User: The target is a GTP-binding protein from Acidaminococcus fermentans.

Target sequence: MTLTRVAVAHPLYLMRFLDLVTKSCFGRIPRAKGYLPCGNEWVRFDLVQDRWLISGFAPQEEARVTLIGTRLKEEAARSWFEGAEGAARSGL

Starting binder: SDVEVTVSTMPESEDTKMVLISIKKDGETNYIGFKKYKDGSIEPLGNEDEEYVKLKGKDGKVELEIPKKIVEKLSPEELKELIKKV

Computed backbone of the complex, before any changes:
Amino acid sequence: MTLTRVAVAHPLYLMRFLDLVTKSCFGRIPRAKGYLPCGNEWVRFDLVQDRWLISGFAPQEEARVTLIGTRLKEEAARSWFEGAEGAARSGL
Amino acid sequence: SDVEVTVSTMPESEDTKMVLISIKKDGETNYIGFKKYKDGSIEPLGNEDEEYVKLKGKDGKVELEIPKKIVEKLSPEELKELIKKV
Repeated sequence: MTLTRVAVAHPLYLMRFLDLVTKSCFGRIPRAKGYLPCGNEWVRFDLVQDRWLISGFAPQEEARVTLIGTRLKEEAARSWFEGAEGAARSGL
Repeated sequence: SDVEVTVSTMPESEDTKMVLISIKKDGETNYIGFKKYKDGSIEPLGNEDEEYVKLKGKDGKVELEIPKKIVEKLSPEELKELIKKV
């Protein structure tokens, strides 16, 4: 499953999202990867099992968040980015 | 070149918080994530294939676990300053 047109206001929110992924909040997701806007910068991430990393990334034309697994809850994942902790949140 | 370190935190539960360290050096930004428990213990978050270096404070307790790739980019003085900020 791939989400596009997503962003986070701060890398701490991406870390929160990845933690929720490891807790199976969006399905069973042993692998996730992507890149997205993070405030005024871009970041990339990679998640394997219960571990992940985040690093700076060059600007891209379109954000991509790819979740690889079973029983994926696409609307729950998309809604997280649209909620108070995702792209709509500002002023950390 | 100068190193810029930022520490950000977010409550996770009554007994834990999520901690994010941002390290910017030579135009490259790296992030270190971990959970910190009420008793002061830490649980590093990262790629399972990563090798970590344990950094200890003056009392010999492990204060931080950092990916080896990031440690190799920092001088001994920069590592010392990083520990002080966490």

Reply: All structures and outcomes here are computed predictions, judged at the binding interface, rather than measurements.

User: The first variant is E12S, L20M and Y31D. Binder Glu12 pairs with target Lys23 but lies near target Asp19. Leu20 contacts the target's Pro11, Leu12 and Met15, and Tyr31 its Pro11, Val43, Ile54 and Ser55. What happens?

Reply: Predicted affinity falls sharply, and no reliable binding arrangement emerges. Replacing a ring with a charge on a largely nonpolar patch may be costly, though the mutations cannot be separated.

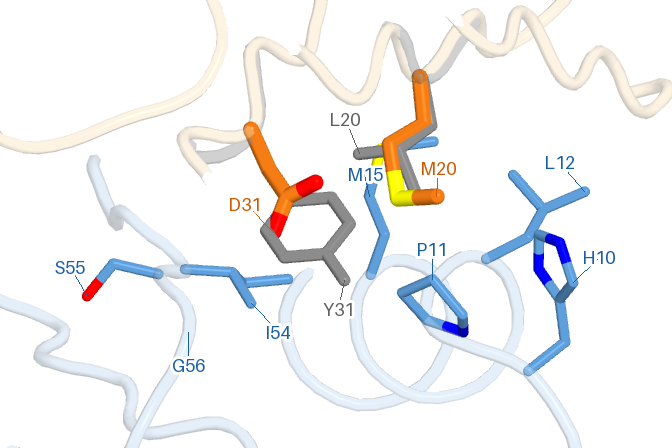
Y31D and L20M, overlaid on the earlier pose near target Pro11, Met15 and Ile54, with old side chains gray, new ones orange and target residues blue. The close-ups each come from a single predicted structure, whose polar contacts are dashed; the text follows the consensus of the predictions, so the two can differ.

User: What about E12F and L20F, replacing the binder's partner for target Lys23 and its leucine against target Met15?

Reply: Predicted binding is greatly reduced, with the binder's placement uncertain. The rings may be too bulky beside the target helix.

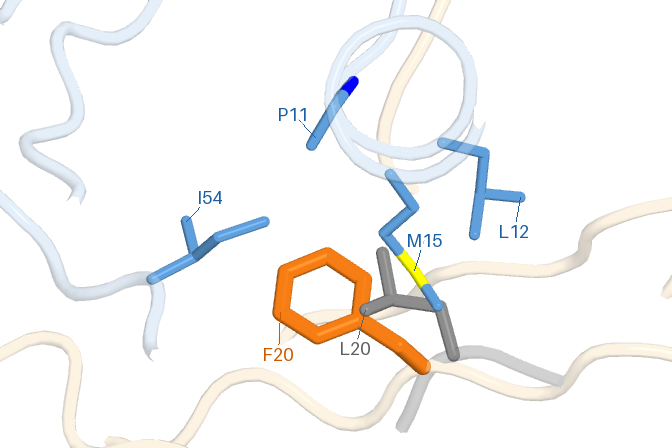
L20F beside target Pro11, Leu12, Met15 and Ile54.

User: And S8L with Y31D? Binder Ser8 grazes target His10 and Leu12, while Tyr31 also makes a backbone hydrogen bond with target Ile54.

Reply: This ranks far worse and docks unconvincingly. Y31D now appears in two large losses, making it a suspect, though it never comes alone.

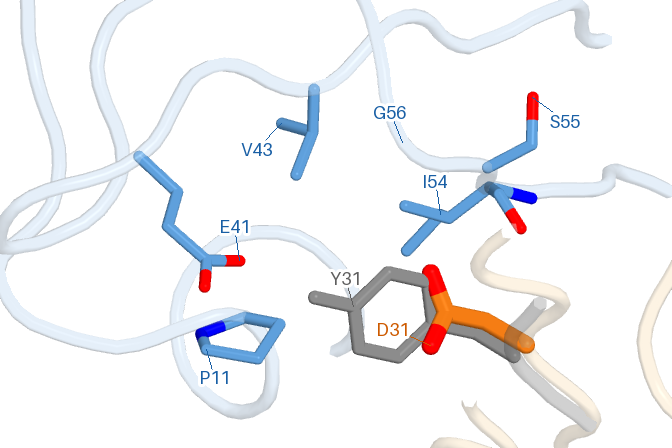
Y31D, overlaid on the earlier pose near target Val43, Ile54 and Ser55.

User: Next come M18A, Y31F and E48P. Binder Met18 contacts target Met15 and Asp19, Tyr31 covers target Val43 and Ile54, and Glu48 rests against target Arg51.

Reply: Predicted affinity decreases. The model gives no dependable complex, so contacts cannot show which mutation is responsible.

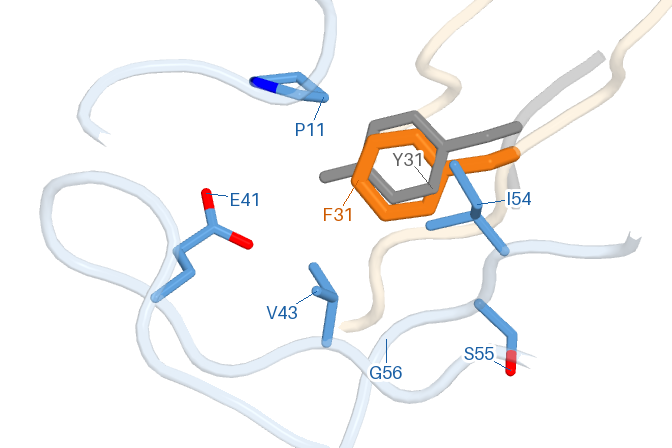
Y31F near target Pro11, Val43 and Ile54.

User: How do E12W, G33W and L45I fare? Binder Glu12 pairs with target Lys23, Gly33 skims target Met15 and Trp52, and Leu45 leans on that tryptophan.

Reply: The combination is predicted to be very harmful, leaving the pose unresolved. Adding tryptophans, especially in place of glycine, could crowd the interface.

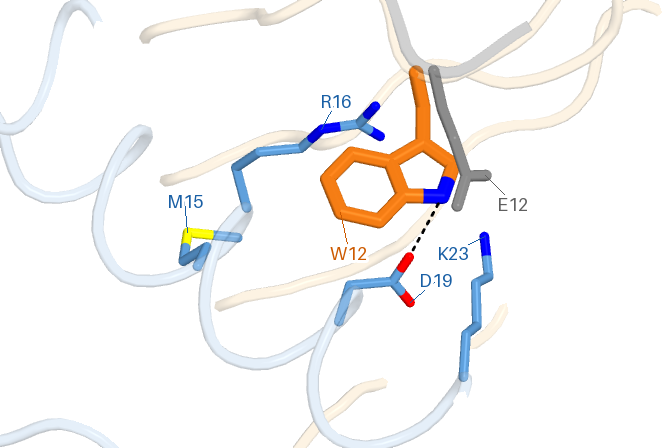
E12W near target Met15, Arg16, Asp19 and Lys23.

User: What about E12L, L20I and G33K? In the binder, Glu12 faces target Lys23, while Leu20 and, faintly, Gly33 touch target Met15.

Reply: Predicted affinity again drops steeply, without a trustworthy pose. A long, charged lysine may fit poorly in the glycine's space, but either other mutation could contribute.

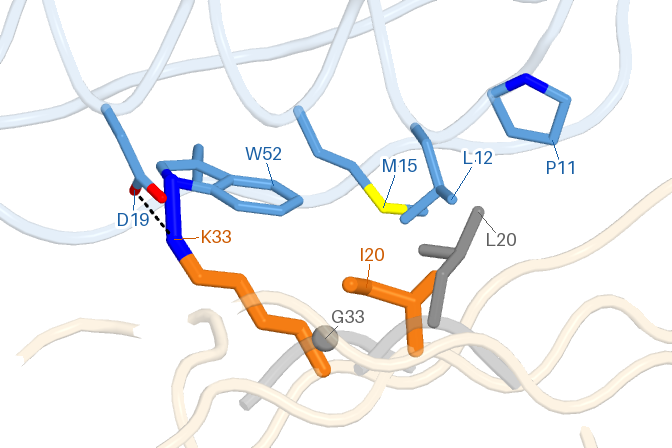
L20I and G33K near target Leu12, Met15 and Trp52.

User: And M10Q, V19F and L20S? Binder Met10 contacts target Leu12, Tyr13 and Arg16, Val19 brushes target Met15, and Leu20 lies against target Pro11, Leu12 and Met15.

Reply: The variant ranks worse, and its position is uncertain. Glutamine and serine probably offer this greasy helix face less than the side chains they replace.

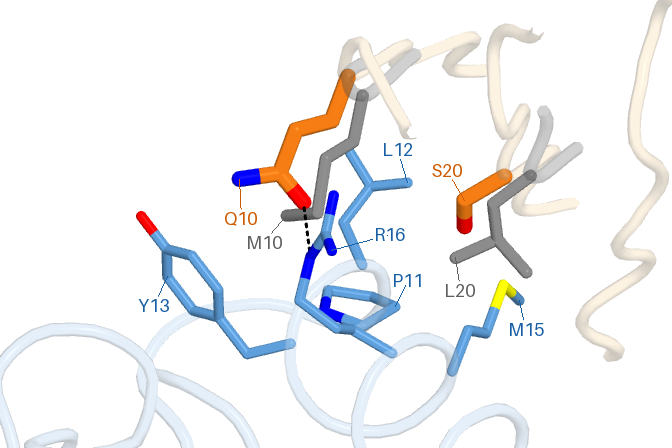
M10Q and L20S near target Pro11, Leu12, Tyr13, Met15 and Arg16.

User: Next are S8Y and N47P. Binder Ser8 hardly reaches target His10 and Leu12, and loop residue Asn47 makes a backbone hydrogen bond with target Trp52.

Reply: Predicted binding is improved, and this becomes the reference. Binder Tyr8 packs against target His10, Pro11 and Leu12, while Pro47 gives up the hydrogen bond and contacts target Leu53. Binder Lys24 also gains a salt bridge to target Glu41. Broader nonpolar contact probably helps, though the credit is shared.

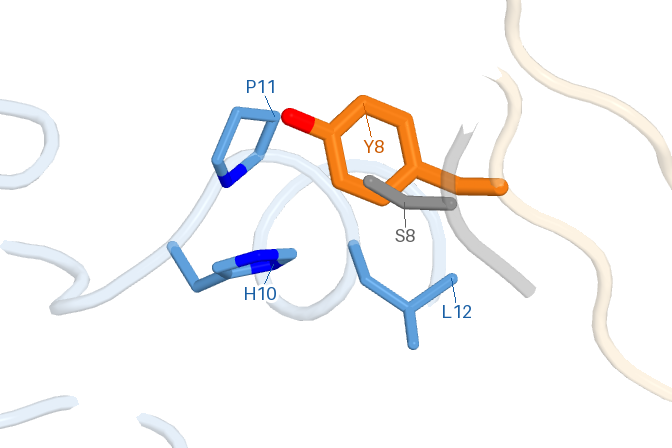
S8Y beside target His10, Pro11 and Leu12.

User: What of K24H, E43K and L45E? Binder Lys24 and Glu43 form salt bridges with target Glu41 and Arg51, respectively. Leu45 packs against target Trp52 and bonds to its backbone.

Reply: Predicted affinity falls. Binder His24 has no lasting contact, and Lys43 only grazes target Asp50. Binder Glu45 keeps its hold on target Trp52 and adds a hydrogen bond, apparently too little to offset losing both original salt bridges.

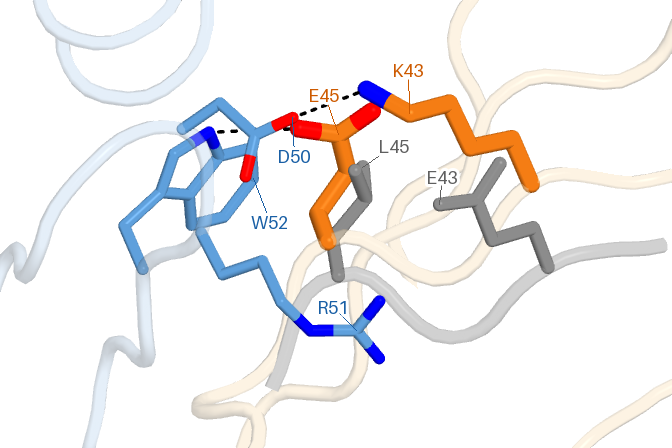
L45E and E43K near target Asp50, Arg51 and Trp52.

User: And M10W with Y31R? Binder Met10 now touches target Leu12, Met15 and Arg16, and Tyr31 still covers target Val43 and Ile54.

Reply: This ranks far below the reference, with no credible docking. Like aspartate, arginine may be a poor match for the nonpolar patch, and tryptophan may be oversized.

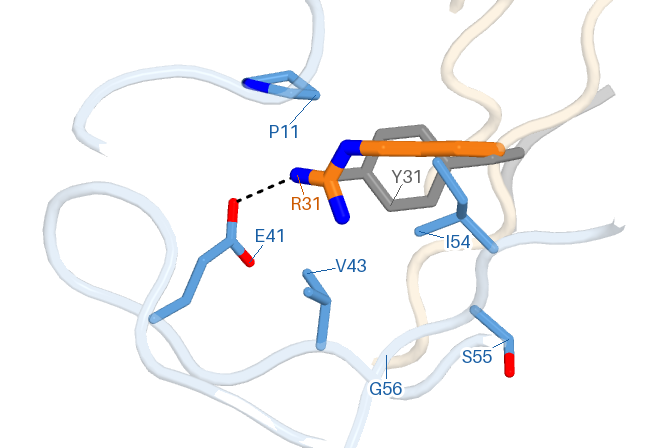
Y31R near target Val43, Ile54 and Ser55.

User: Next are M10L, E12I and S22R. Binder Met10 lies against target Leu12, Met15 and Arg16, Glu12 sits by target Asp19 and Lys23, and Ser22 has no consistent partner.

Reply: Predicted affinity increases, so all three carry forward. Binder Leu10 contacts target Met15 and Arg16. Ile12 packs against target Asp19 and hydrogen-bonds through its backbone to target Lys23. Binder Arg22 takes over from Lys24 in pairing with target Glu41. Relieving repulsion near Asp19 may help, but earlier variants also removed that charge and ranked far worse, so shape or the accompanying mutations likely matter.

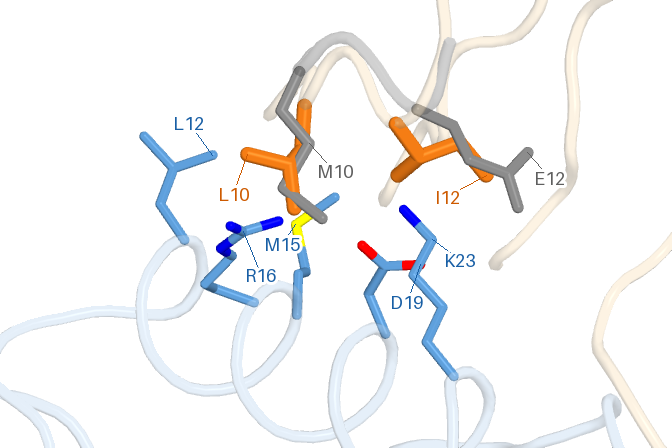
M10L and E12I near target Met15, Arg16, Asp19 and Lys23.

User: What about Y31F and G33N? Binder Tyr31 hydrogen-bonds to target Glu41 and contacts target Val43, Ile54 and Ser55. Gly33 makes no steady contact.

Reply: The pair is predicted to be helpful and becomes the reference. Binder Phe31 loses that hydrogen bond but keeps the packing and reaches target Gly56. Binder Asn33 lies against target Leu53 and Ile54, bonding to the latter's backbone. Asparagine seems to fill a gap while satisfying the strand's polar edge. Y31F also appeared in an earlier loss, so its own contribution is unclear.

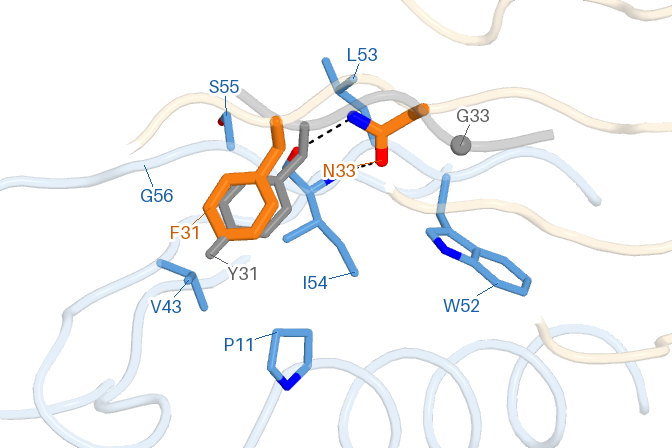
Y31F and G33N along target Val43, Leu53, Ile54, Ser55 and Gly56.

User: And Y8R with L10I? Binder Tyr8 contacts target Pro11 and Met15, and Leu10 spans target Leu12, Met15, Arg16 and Asp19.

Reply: Predicted binding is much reduced, and the pose becomes unreliable. Losing the ring or moving the leucine's branch point could spoil the fit against the helix.

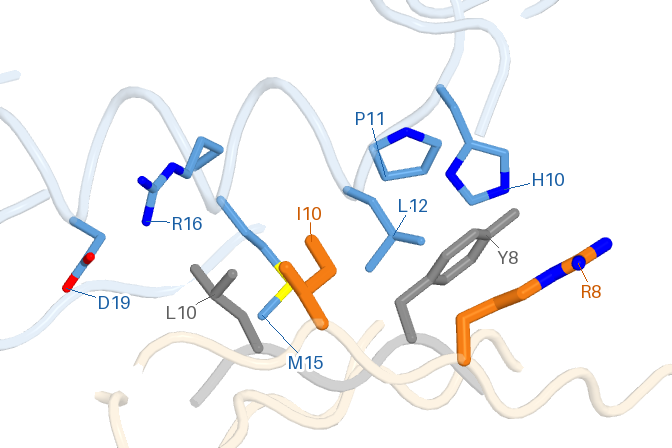
L10I and Y8R near target Pro11, Leu12, Met15 and Arg16.

User: How about V19E and F31L? Binder Val19 just brushes target Met15, while Phe31 covers target Val43, Ile54, Ser55 and Gly56.

Reply: Predicted affinity decreases sharply. Binder Glu19 still only brushes the methionine, and Leu31 keeps target Ile54 and Ser55 but loses Val43 and Gly56. Binder Pro44 also loses its backbone bond to target Arg51. The patch seems to need a ring's breadth, although the added charge may hurt too.

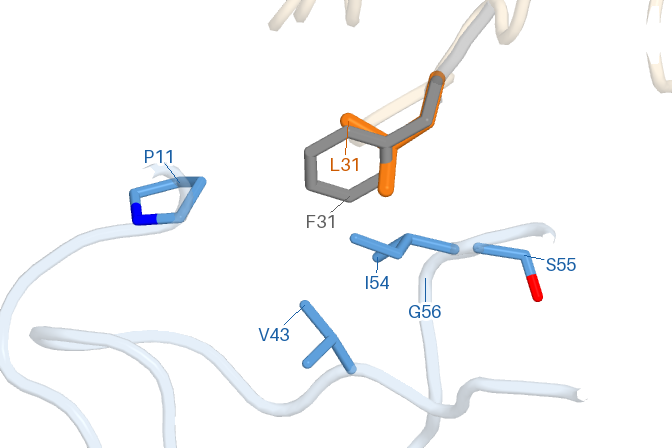
F31L near target Val43, Ile54, Ser55 and Gly56.

User: Next come Y8D, R22S and N33P. Binder Tyr8 rests on target Pro11 and Met15, Arg22 pairs with target Glu41, and Asn33 bonds to target Ile54.

Reply: This ranks worse, and the binder shifts. Its Asp8 meets target His10 and Leu12, Ser22 has no partner, and Pro33 moves against target Met15 and Trp52. Losing the salt bridge and the hydrogen bond plausibly outweighs the new contacts.

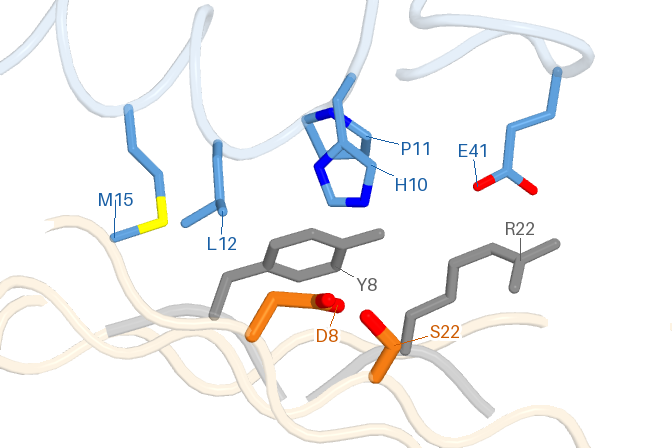
Y8D and R22S near target His10, Pro11, Leu12, Met15 and Glu41.

User: What about M18F, T29H and N33F? Binder Met18 touches target Trp52, Thr29 hydrogen-bonds to target Glu41, and Asn33 lies along target Leu53 and Ile54.

Reply: Predicted affinity falls a long way, with no well-defined complex. The larger side chains may crowd the interface, and phenylalanine cannot reproduce asparagine's side-chain hydrogen bonding.

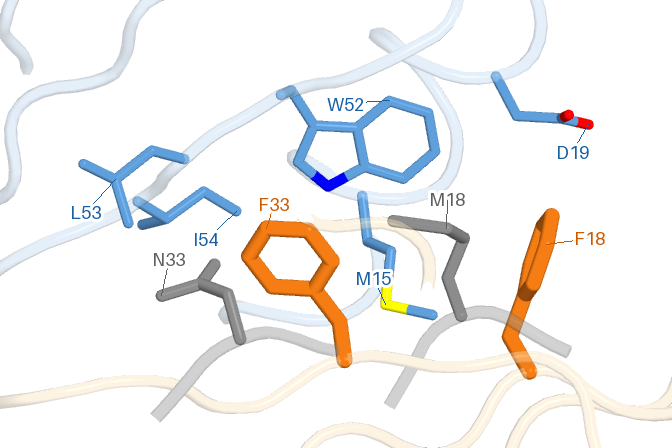
N33F and M18F near target Met15, Trp52, Leu53 and Ile54.

User: And E43I with P47V? Binder Glu43 pairs with target Arg51, and Pro47 packs against target Leu53.

Reply: These are predicted to be harmful. Binder Ile43 makes no lasting contact, and Val47 scarcely reaches the leucine. As with E43K, the lost salt bridge is a likely cost.

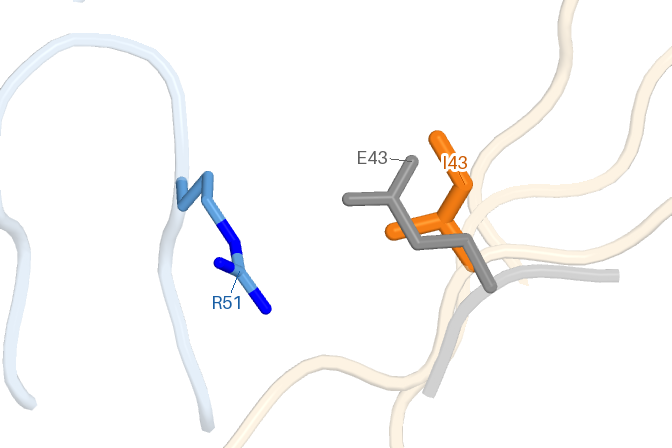
E43I near target Arg51.

User: What about I12V, L45I and E48P? Binder Ile12 contacts target Asp19 and Lys23, Leu45 now rests on target Arg51, and Glu48 has no regular partner.

Reply: Predicted affinity rises, and these mutations are kept. Binder Val12 retains both contacts and adds target Trp52, Ile45 switches to target Leu53, and Pro48 stays clear of the target. Better nonpolar packing or a stiffer loop could explain it. L45I and E48P each appeared in earlier losses, so context may matter.

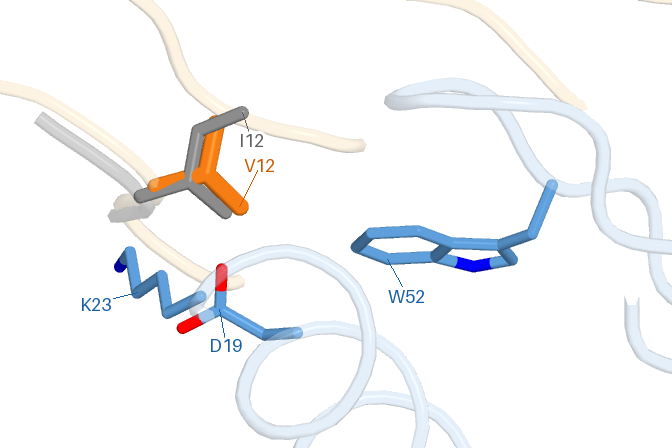
I12V near target Asp19, Lys23 and Trp52.

User: Which design is best overall?

Reply: That last variant ranks far better than the start and has a confidently predicted interface.

Final binder: SDVEVTVYTLPVSEDTKMVLIRIKKDGETNFINFKKYKDGSIEPIGPPDEEYVKLKGKDGKVELEIPKKIVEKLSPEELKELIKKV

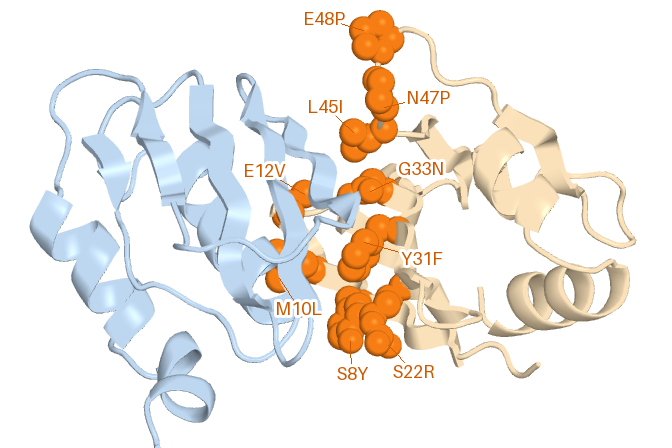
The final complex, with the target pale blue, the binder pale orange and side chains that differ from the start as orange spheres.

User: What does this target want from a binder?

Reply: The predictions favor nonpolar coverage of the target helix from Pro11 to Asp19, using the binder's aromatic Tyr8, Leu10, Leu20 and a compact branched residue at 12. Along the target strand, they favor a ring at binder position 31 over target Val43 and Ser55, asparagine at 33 bonding to the backbone of target Ile54, and Ile45 and Pro47 against target Leu53. Complementary charges complete the interface: binder Arg22 with target Glu41, and binder Glu43 with target Arg51.

Because mutations always come in groups, individual preferences are inferences. The predictions disfavor charges at binder positions 8 and 31, a smaller side chain at 31, large rings at 10, 12, 20 and 33, and giving up either salt bridge.